# Designing a minibinder for SsgA: hydrophobic surface among acidic residues

A site that mixes hydrophobic side chains with carboxylates poses two chemical problems at once. A binder must cover the nonpolar surface, and it must do so without leaving charged groups cut off from water and unpaired. The Streptomyces sporulation and cell division protein SsgA presents such a site, spread over helices, strands and loops. Every structure and outcome described here is computed, and none rests on a binding measurement.

Target sequence: MITLPIDLELILGRGHVRPLEGSELIYEPDDPYAVVMVTRDEMHGTVQVWTFARDLLTDGLARQLEPRTGGDVRVWRCNPVEVHITLDSPDGRCELHAIADDIDQFLTLTYAAVPLCHEMDGVDMDRELAAIMGGTA

Starting binder, 63 residues: QTYFSYSFDSFNFKRELDSAESIFQALQFVKKMMKDPKLKKEAKYLFFYVLKQWRKYKKAQAQ

A model of the two together, with the target as the first chain:
């Protein structure tokens, strides 16, 4: 499991931001396509957990414009230093800025553990499906 | 367990999987998706989500 503390800012509108101290990114090789972002709001004592594709972060670092496609999570590089993350779901909606170098560092660690195009290595999907569906008591 | 949405490139799955029956139904859906070449990438994402929910379910049963 890879865990990296990251600097996140919650965008409140009208030029106001709030730091979300203690936030982190998590990668587990057992779920090789996904990353977990934990947002901590110390003011309210709340924690939210977001799971989304690793590729969204990777593509977001390279994309300078907000993606057209409608997903709950959208990621793009809004300036040379920052990455913008829009989170929109029934559980909550927020817009965040993260430091691009933090995202890049995290992704580098995850790709060292599970390289691109190797996410299925050692996985027999048919065997796993059969074990769950037909033979396990 | 906290309900969270998954968001993958162009495909989202938001079904809560907290029972053996719901996990089994989701696996049937994965098998159907794997038959469609246009959905193979999304099927892999959903497969690992279902596996994670299954492991969590099994761990809870062992407690």

In the starting model, the binder's N-terminal loop lies along target strand residues, with binder S7 hydrogen-bonded to target A53 through their backbones. Binder helix 1 rests on target M125, L129, I132 and M133. Binder helix 2 shares that helical surface and reaches across to target Y33 and D55. Substitutions always refer to the binder, and each mutant is compared with the best design so far.

## F24Y+Q28L

The predicted binding verdict for F24Y+Q28L is steady. Both positions lie in helix 1, where the original residues only graze target M133. The new tyrosine lies against target L129, I132 and M133, and the leucine meets L129. Meanwhile binder L27 loses target I132 and M133, and binder F47 loses target L129. The mutant seems to redistribute the packing rather than add to it, and it is not kept.

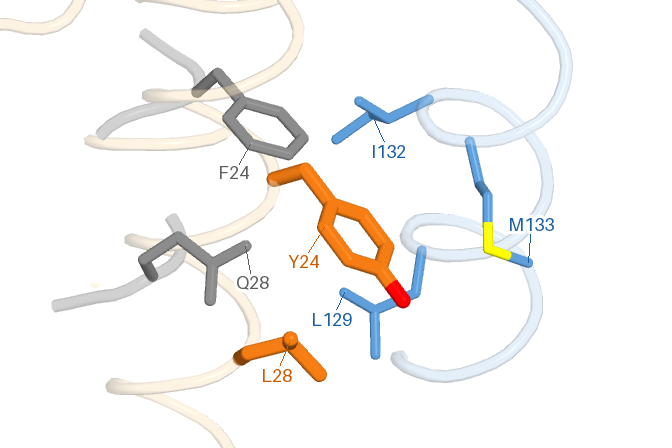
F24Y+Q28L beside target L129, I132 and M133, with old side chains in gray, new ones in orange and target residues in blue. Throughout, dashed lines are the polar contacts of just the one model drawn; a bond that most other predictions lack is treated as absent in the text.

## F4Y+S7Y

In essence, F4Y+S7Y moves predicted binding neither up nor down. In the N-terminal loop, position 4 exchanges target V49 for T51. Binder S7 bonds to the backbones of target A53 and D72 and touches V73, whereas tyrosine finds no lasting partner. The pose shifts and the helix contacts rearrange, which may offset the lost hydrogen bonds. The starting design stays.

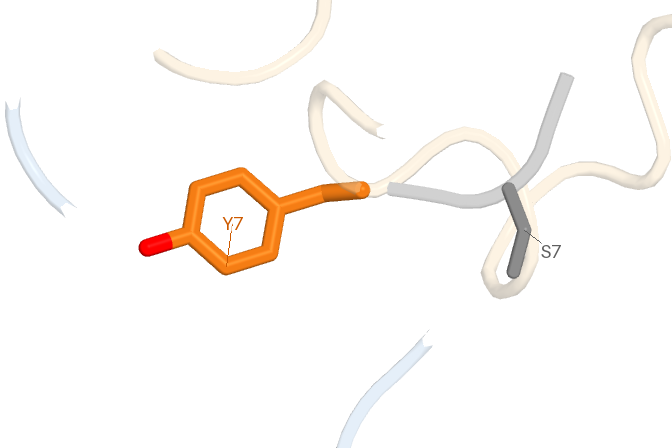
S7Y, with the old binder superimposed on the new pose and no target residue near enough to draw.

## K14E+F47Q

K14E+F47Q is predicted to weaken binding to the target. Binder loop residue K14 forms a salt bridge with target D72, and F47 in helix 2 lies against target V123, M125, E128 and L129. The mutant cannot be placed reliably, so its contacts are unknown. Charge reversal beside an aspartate and a polar amide on a largely nonpolar patch are both plausible costs. Neither substitution is kept.

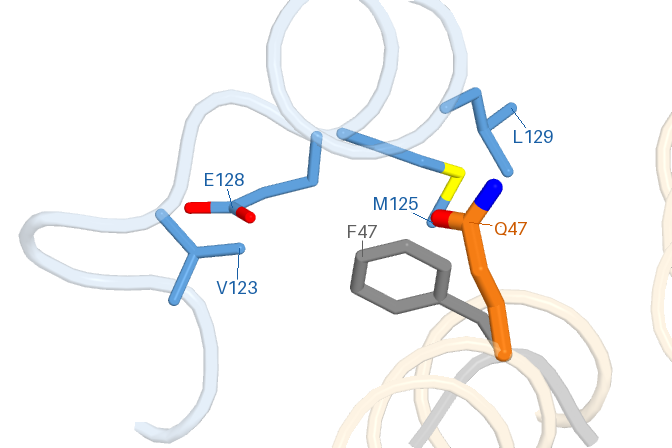
F47Q, superimposed on the earlier design's pose, with target V123, M125, E128 and L129.

## D9R+F24Q+Y45F

For D9R+F24Q+Y45F, the computed verdict on binding is greatly improved. In the loop, D9R removes a negative charge near target D59, although the arginine only brushes target G71. In helix 1, F24 hardly reaches target M133, while Q24 rests against target T136 and hydrogen-bonds to it.

In helix 2, Y45F gives up a hydrogen bond to target D55 but keeps target Y33 and adds A34, F52 and A53. Without its hydroxyl, the ring may settle more fully onto this nonpolar patch. The credit cannot be divided among the substitutions, and all three are carried forward.

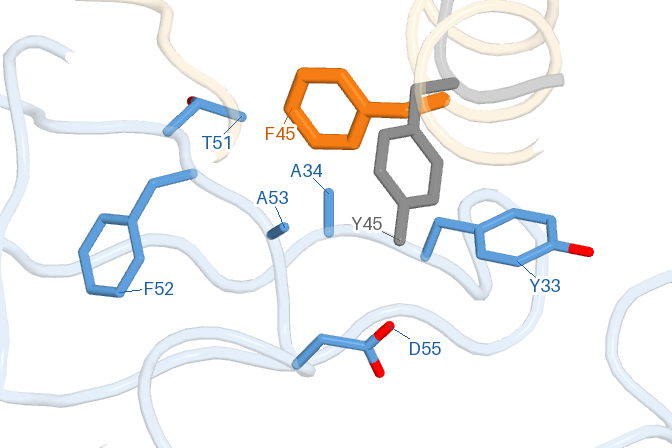
Y45F with target Y33, A34, T51, F52, A53 and D55.

## Y3T+F8L+K52S

Overall, Y3T+F8L+K52S pushes predicted binding downward. In the best design so far, binder Y3 pairs its backbone with target V49 and T51, lies against W50 and S89, and hydrogen-bonds to D91. Binder F8, also in the loop, touches target G70, and K52 in helix 2 grazes target D31. None of the replacements holds a contact, and the pose shifts. A loosened N-terminal loop is a likely cause, and the mutant is dropped.

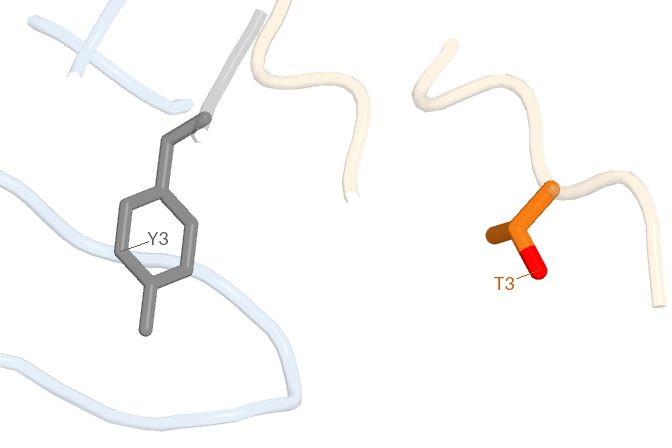
Y3T, with the old binder overlaid on the new pose and no target residue within drawing distance.

## R9G+K41M

R9G+K41M weakens modelled binding to the target. Loop position 9 only brushes target G71, before and after. In helix 2, K41 loses its salt bridge to target D55, and methionine leans on target Y33 instead. The lost ion pair is the simplest explanation, although glycine may also make the loop more flexible. Both substitutions are set aside.

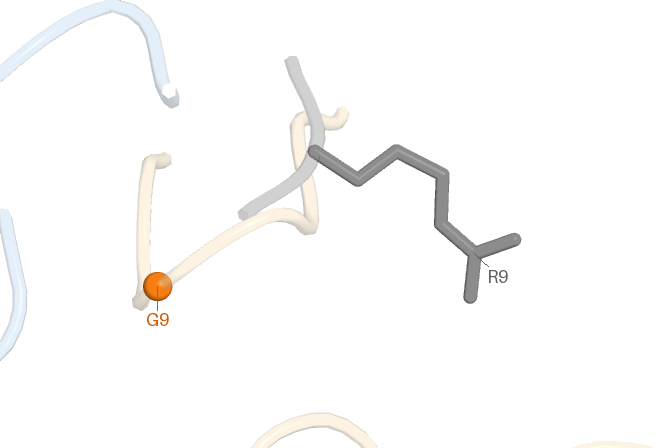
R9G, with the old binder superimposed on the new pose and no target residue close enough to show.

## K14L+A20G+K41Q

The verdict on K14L+A20G+K41Q is that predicted binding worsens. Loop residue K14 no longer has a lasting partner in the best design so far, and leucine finds none. A20G removes a helix 1 contact with target T136 and introduces a residue that favors helices poorly. Binder Q41 only skims target Y33 and D55, and its neutral amide cannot replace the salt bridge. The pose shifts too, so several losses may contribute. The mutant is not kept.

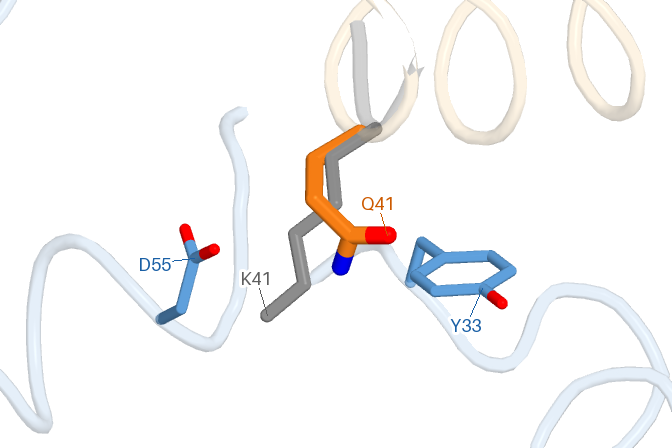
K41Q with target Y33 and D55.

## L27F+F45M+F47S

In short, L27F+F45M+F47S drives predicted binding sharply downward. Before the change, binder L27 covers target L129, I132 and M133, binder F45 occupies the patch around target Y33, and binder F47 sits by target M125. The mutant has no dependable pose from which to read contacts. Removing two rings from helix 2 while adding bulk to helix 1 probably disrupts the hydrophobic fit. Nothing is carried forward.

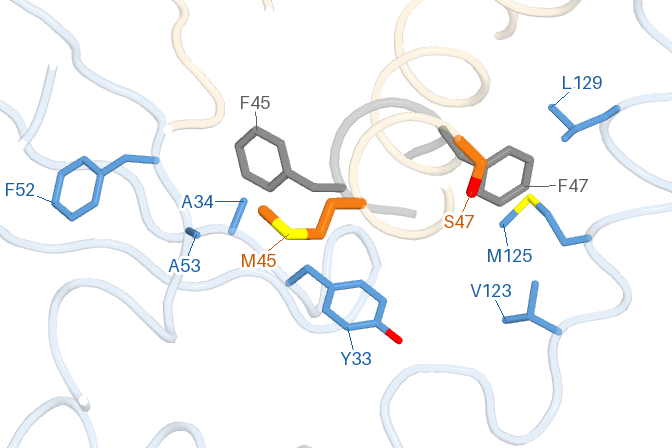
F45M+F47S with target Y33, A34, F52, A53, V123, M125 and L129.

## I23Q+K41M

I23Q+K41M is expected to weaken binding to the target. In helix 1, I23 rests on target T136, a contact that glutamine does not maintain. Binder M41 again trades the salt bridge with target D55 for contact with Y33. Each mutant lacking K41 has fared worse, which suggests that this charge matters, although it is never changed alone. The best design so far stands.

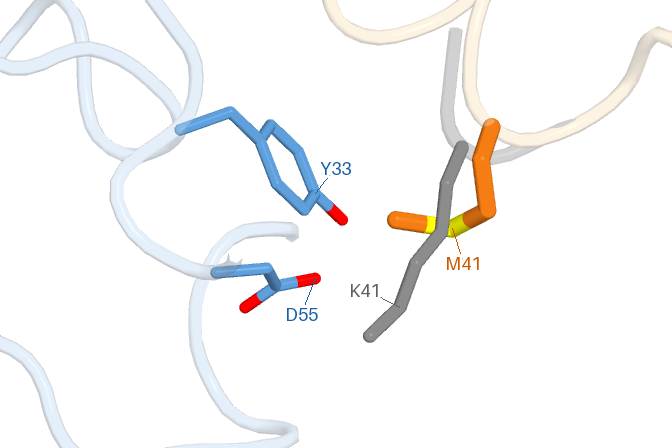
K41M with target Y33 and D55.

## T2N+L27A

For T2N+L27A, the predicted binding verdict is greatly improved. Loop residue T2 only grazes target V49 and T51, and asparagine has no lasting contact. In helix 1, alanine keeps target I132 but gives up L129 and M133. Other binder residues gain contacts: Q24 with target I132, V30 with target L129 and K44 with target M125.

A smaller residue at position 27 may let the helices seat more snugly. This remains an inference, since T2N comes with it and some contacts are lost, including the backbone bond from binder S5 to target T51. Both substitutions are carried forward.

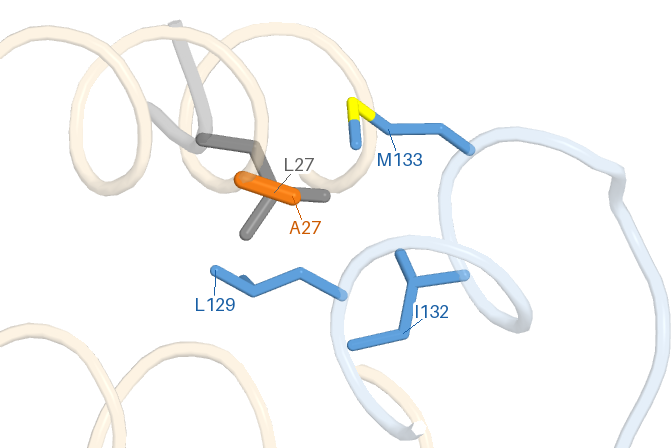
L27A with target L129, I132 and M133.

## Y6M+K14F

Essentially, Y6M+K14F leaves computed binding where it is. Position 6 skims target D72 as either tyrosine or methionine, and position 14 has no lasting partner as lysine or phenylalanine. These loop side chains appear to contribute little in this pose. The mutant is not adopted.

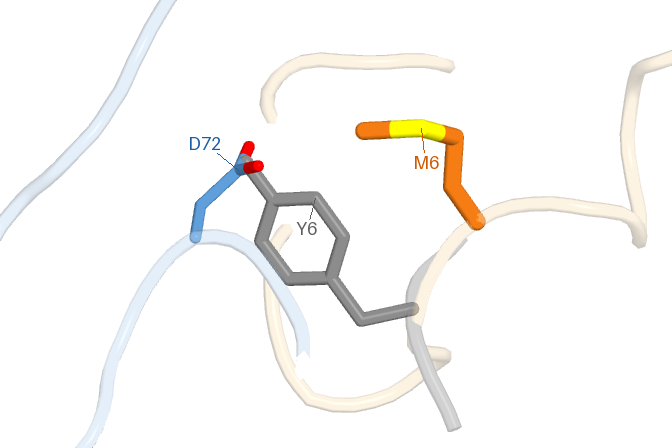
Y6M near target D72, with the old binder overlaid on the new pose.

## F11L+A27F+F47V

F11L+A27F+F47V greatly weakens predicted binding to the target. Loop position 11 holds no contact in either form. Binder F27 spreads from target I132 onto M125, E128 and L129, while binder V47 retains only target M125. The pose shifts, and binder V30, M34 and K44 lose contacts with the target helix.

The new ring thus takes over much of the surface that F47 covers, yet neither this nor a new salt bridge from binder K31 to target D126 compensates. Bulk at position 27 may prop the helices apart, though the loss of F47 could suffice. The mutant is dropped.

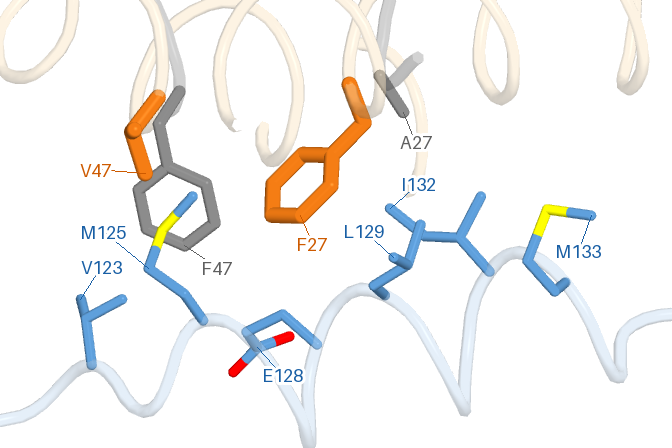
A27F+F47V with target V123, M125, E128, L129, I132 and M133.

## F45N+W54I

The modelled verdict for F45N+W54I is worse binding. Of the target residues around binder F45, asparagine keeps Y33 and loses A34, F52 and A53. Further along helix 2, W54 lies against target I132 and G135 and hydrogen-bonds to the backbone of T136. Isoleucine has no side-chain donor and keeps only target I132. The pose shifts, plausibly because both points of attachment shrink. Neither substitution is kept.

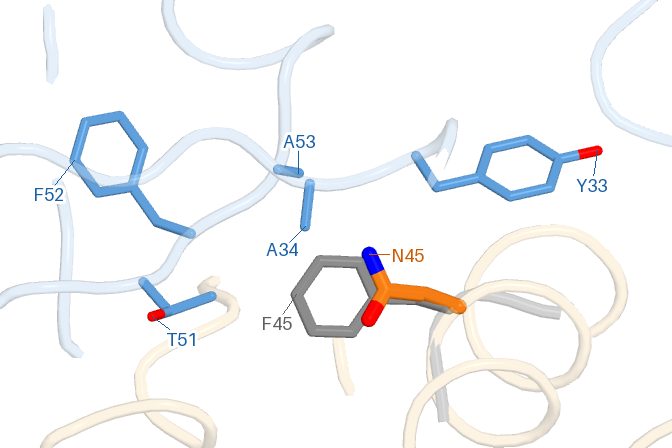
F45N with target Y33, A34, T51, F52 and A53.

## F47V+K58I

Put simply, F47V+K58I pushes predicted binding steeply downward. Binder V47 touches target M125 and L129 but misses V123 and E128. Near the end of helix 2, K58I loses contact with target A137. The pose shifts, and binder W54 leaves target G135. A large loss occurs here with binder A27 intact, which strengthens the inference that valine is too small to stand in for F47. The mutant is set aside.

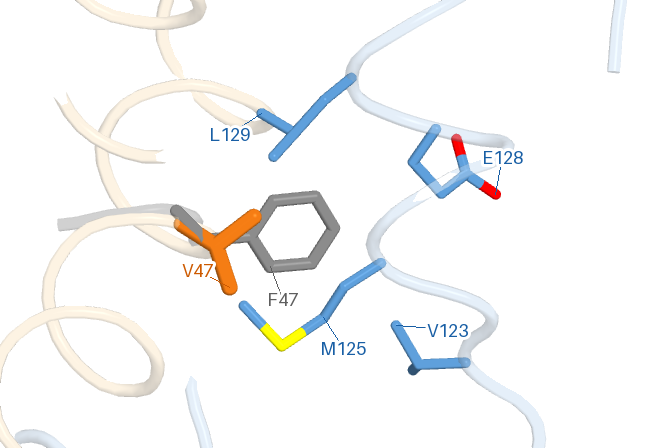
F47V with target V123, M125, E128 and L129.

## S10G+F13L+F45M

S10G+F13L+F45M is predicted to weaken binding to the target. The loop substitutions remove only glancing contacts, from binder S10 to target G71 and from binder F13 to target T51. Binder M45 keeps target Y33 and A53 but loses A34 and F52. Hydrophobicity alone seems insufficient here, as a flexible chain covers the patch less fully than a flat ring. Binder F4 and S5 gain contacts with target T51 without rescuing the mutant, which is not kept.

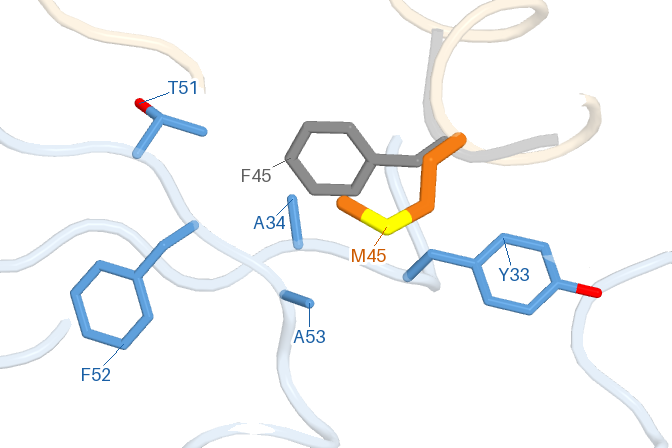
F45M with target Y33, A34, T51, F52 and A53.

## F8Y+R9W

For F8Y+R9W, the computed binding verdict is steady. Loop position 8 exchanges a faint contact with target A53 for one with G71. Binder R9 forms a salt bridge with target D59 in the best design so far, whereas tryptophan has no lasting partner. That ion pair therefore appears dispensable, although the contacts do not show why. The mutant is not adopted.

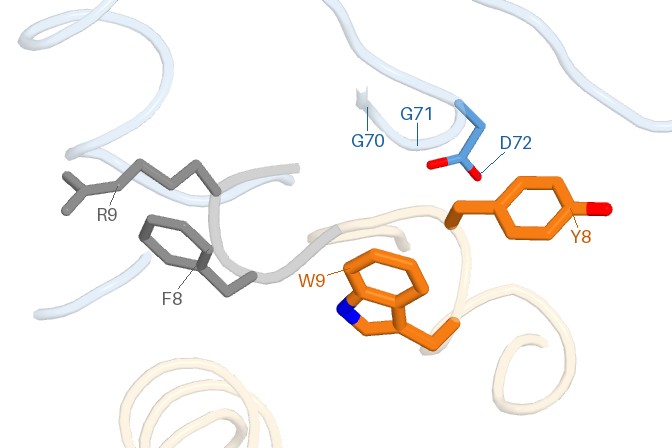
F8Y+R9W near target G70, G71 and D72, with the old binder superimposed on the new pose.

## The resulting design

The best design overall carries T2N+D9R+F24Q+L27A+Y45F. It is predicted to bind far better than the starting design, and its interface is modelled with confidence.

Final sequence: QNYFSYSFRSFNFKRELDSAESIQQAAQFVKKMMKDPKLKKEAKFLFFYVLKQWRKYKKAQAQ

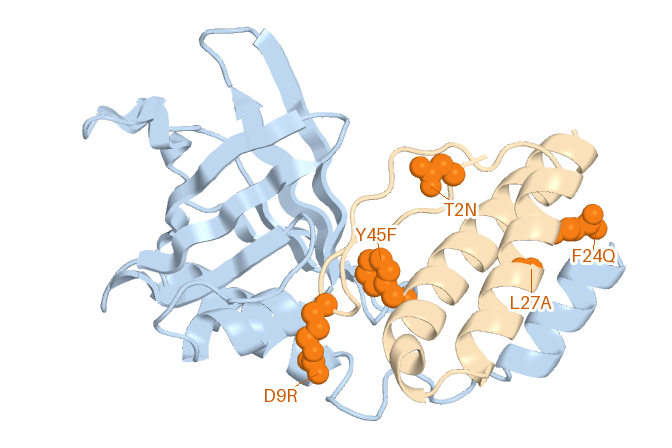
The whole final complex, with the target in pale blue, the binder in pale orange and side chains that differ from the start as orange spheres.

## What SsgA asks of a binder

The predictions favor an aromatic face on binder helix 2. Binder F45 covers target Y33, A34, F52 and A53, while binder F47 spans target V123, M125, E128 and L129. Binder F48, never varied, contacts both patches, and binder W54 extends the interface to target I132 and T136. Beside these rings, the models favor lysine at binder position 41, paired with target D55.

On helix 1, the favored combination is a small residue at position 27 and a hydrogen-bonding glutamine at 24, with V30 and M34 supplying nonpolar contact. The binder's loop tolerates several changes, and at position 9, avoiding a negative charge near target D59 may matter more than forming a salt bridge.

Because substitutions always come in groups, these preferences are inferred from patterns across mutants. Within that limit, the predictions argue against bulk at binder position 27, a neutral residue at 41 and, above all, smaller or polar replacements for the phenylalanines at 45 and 47.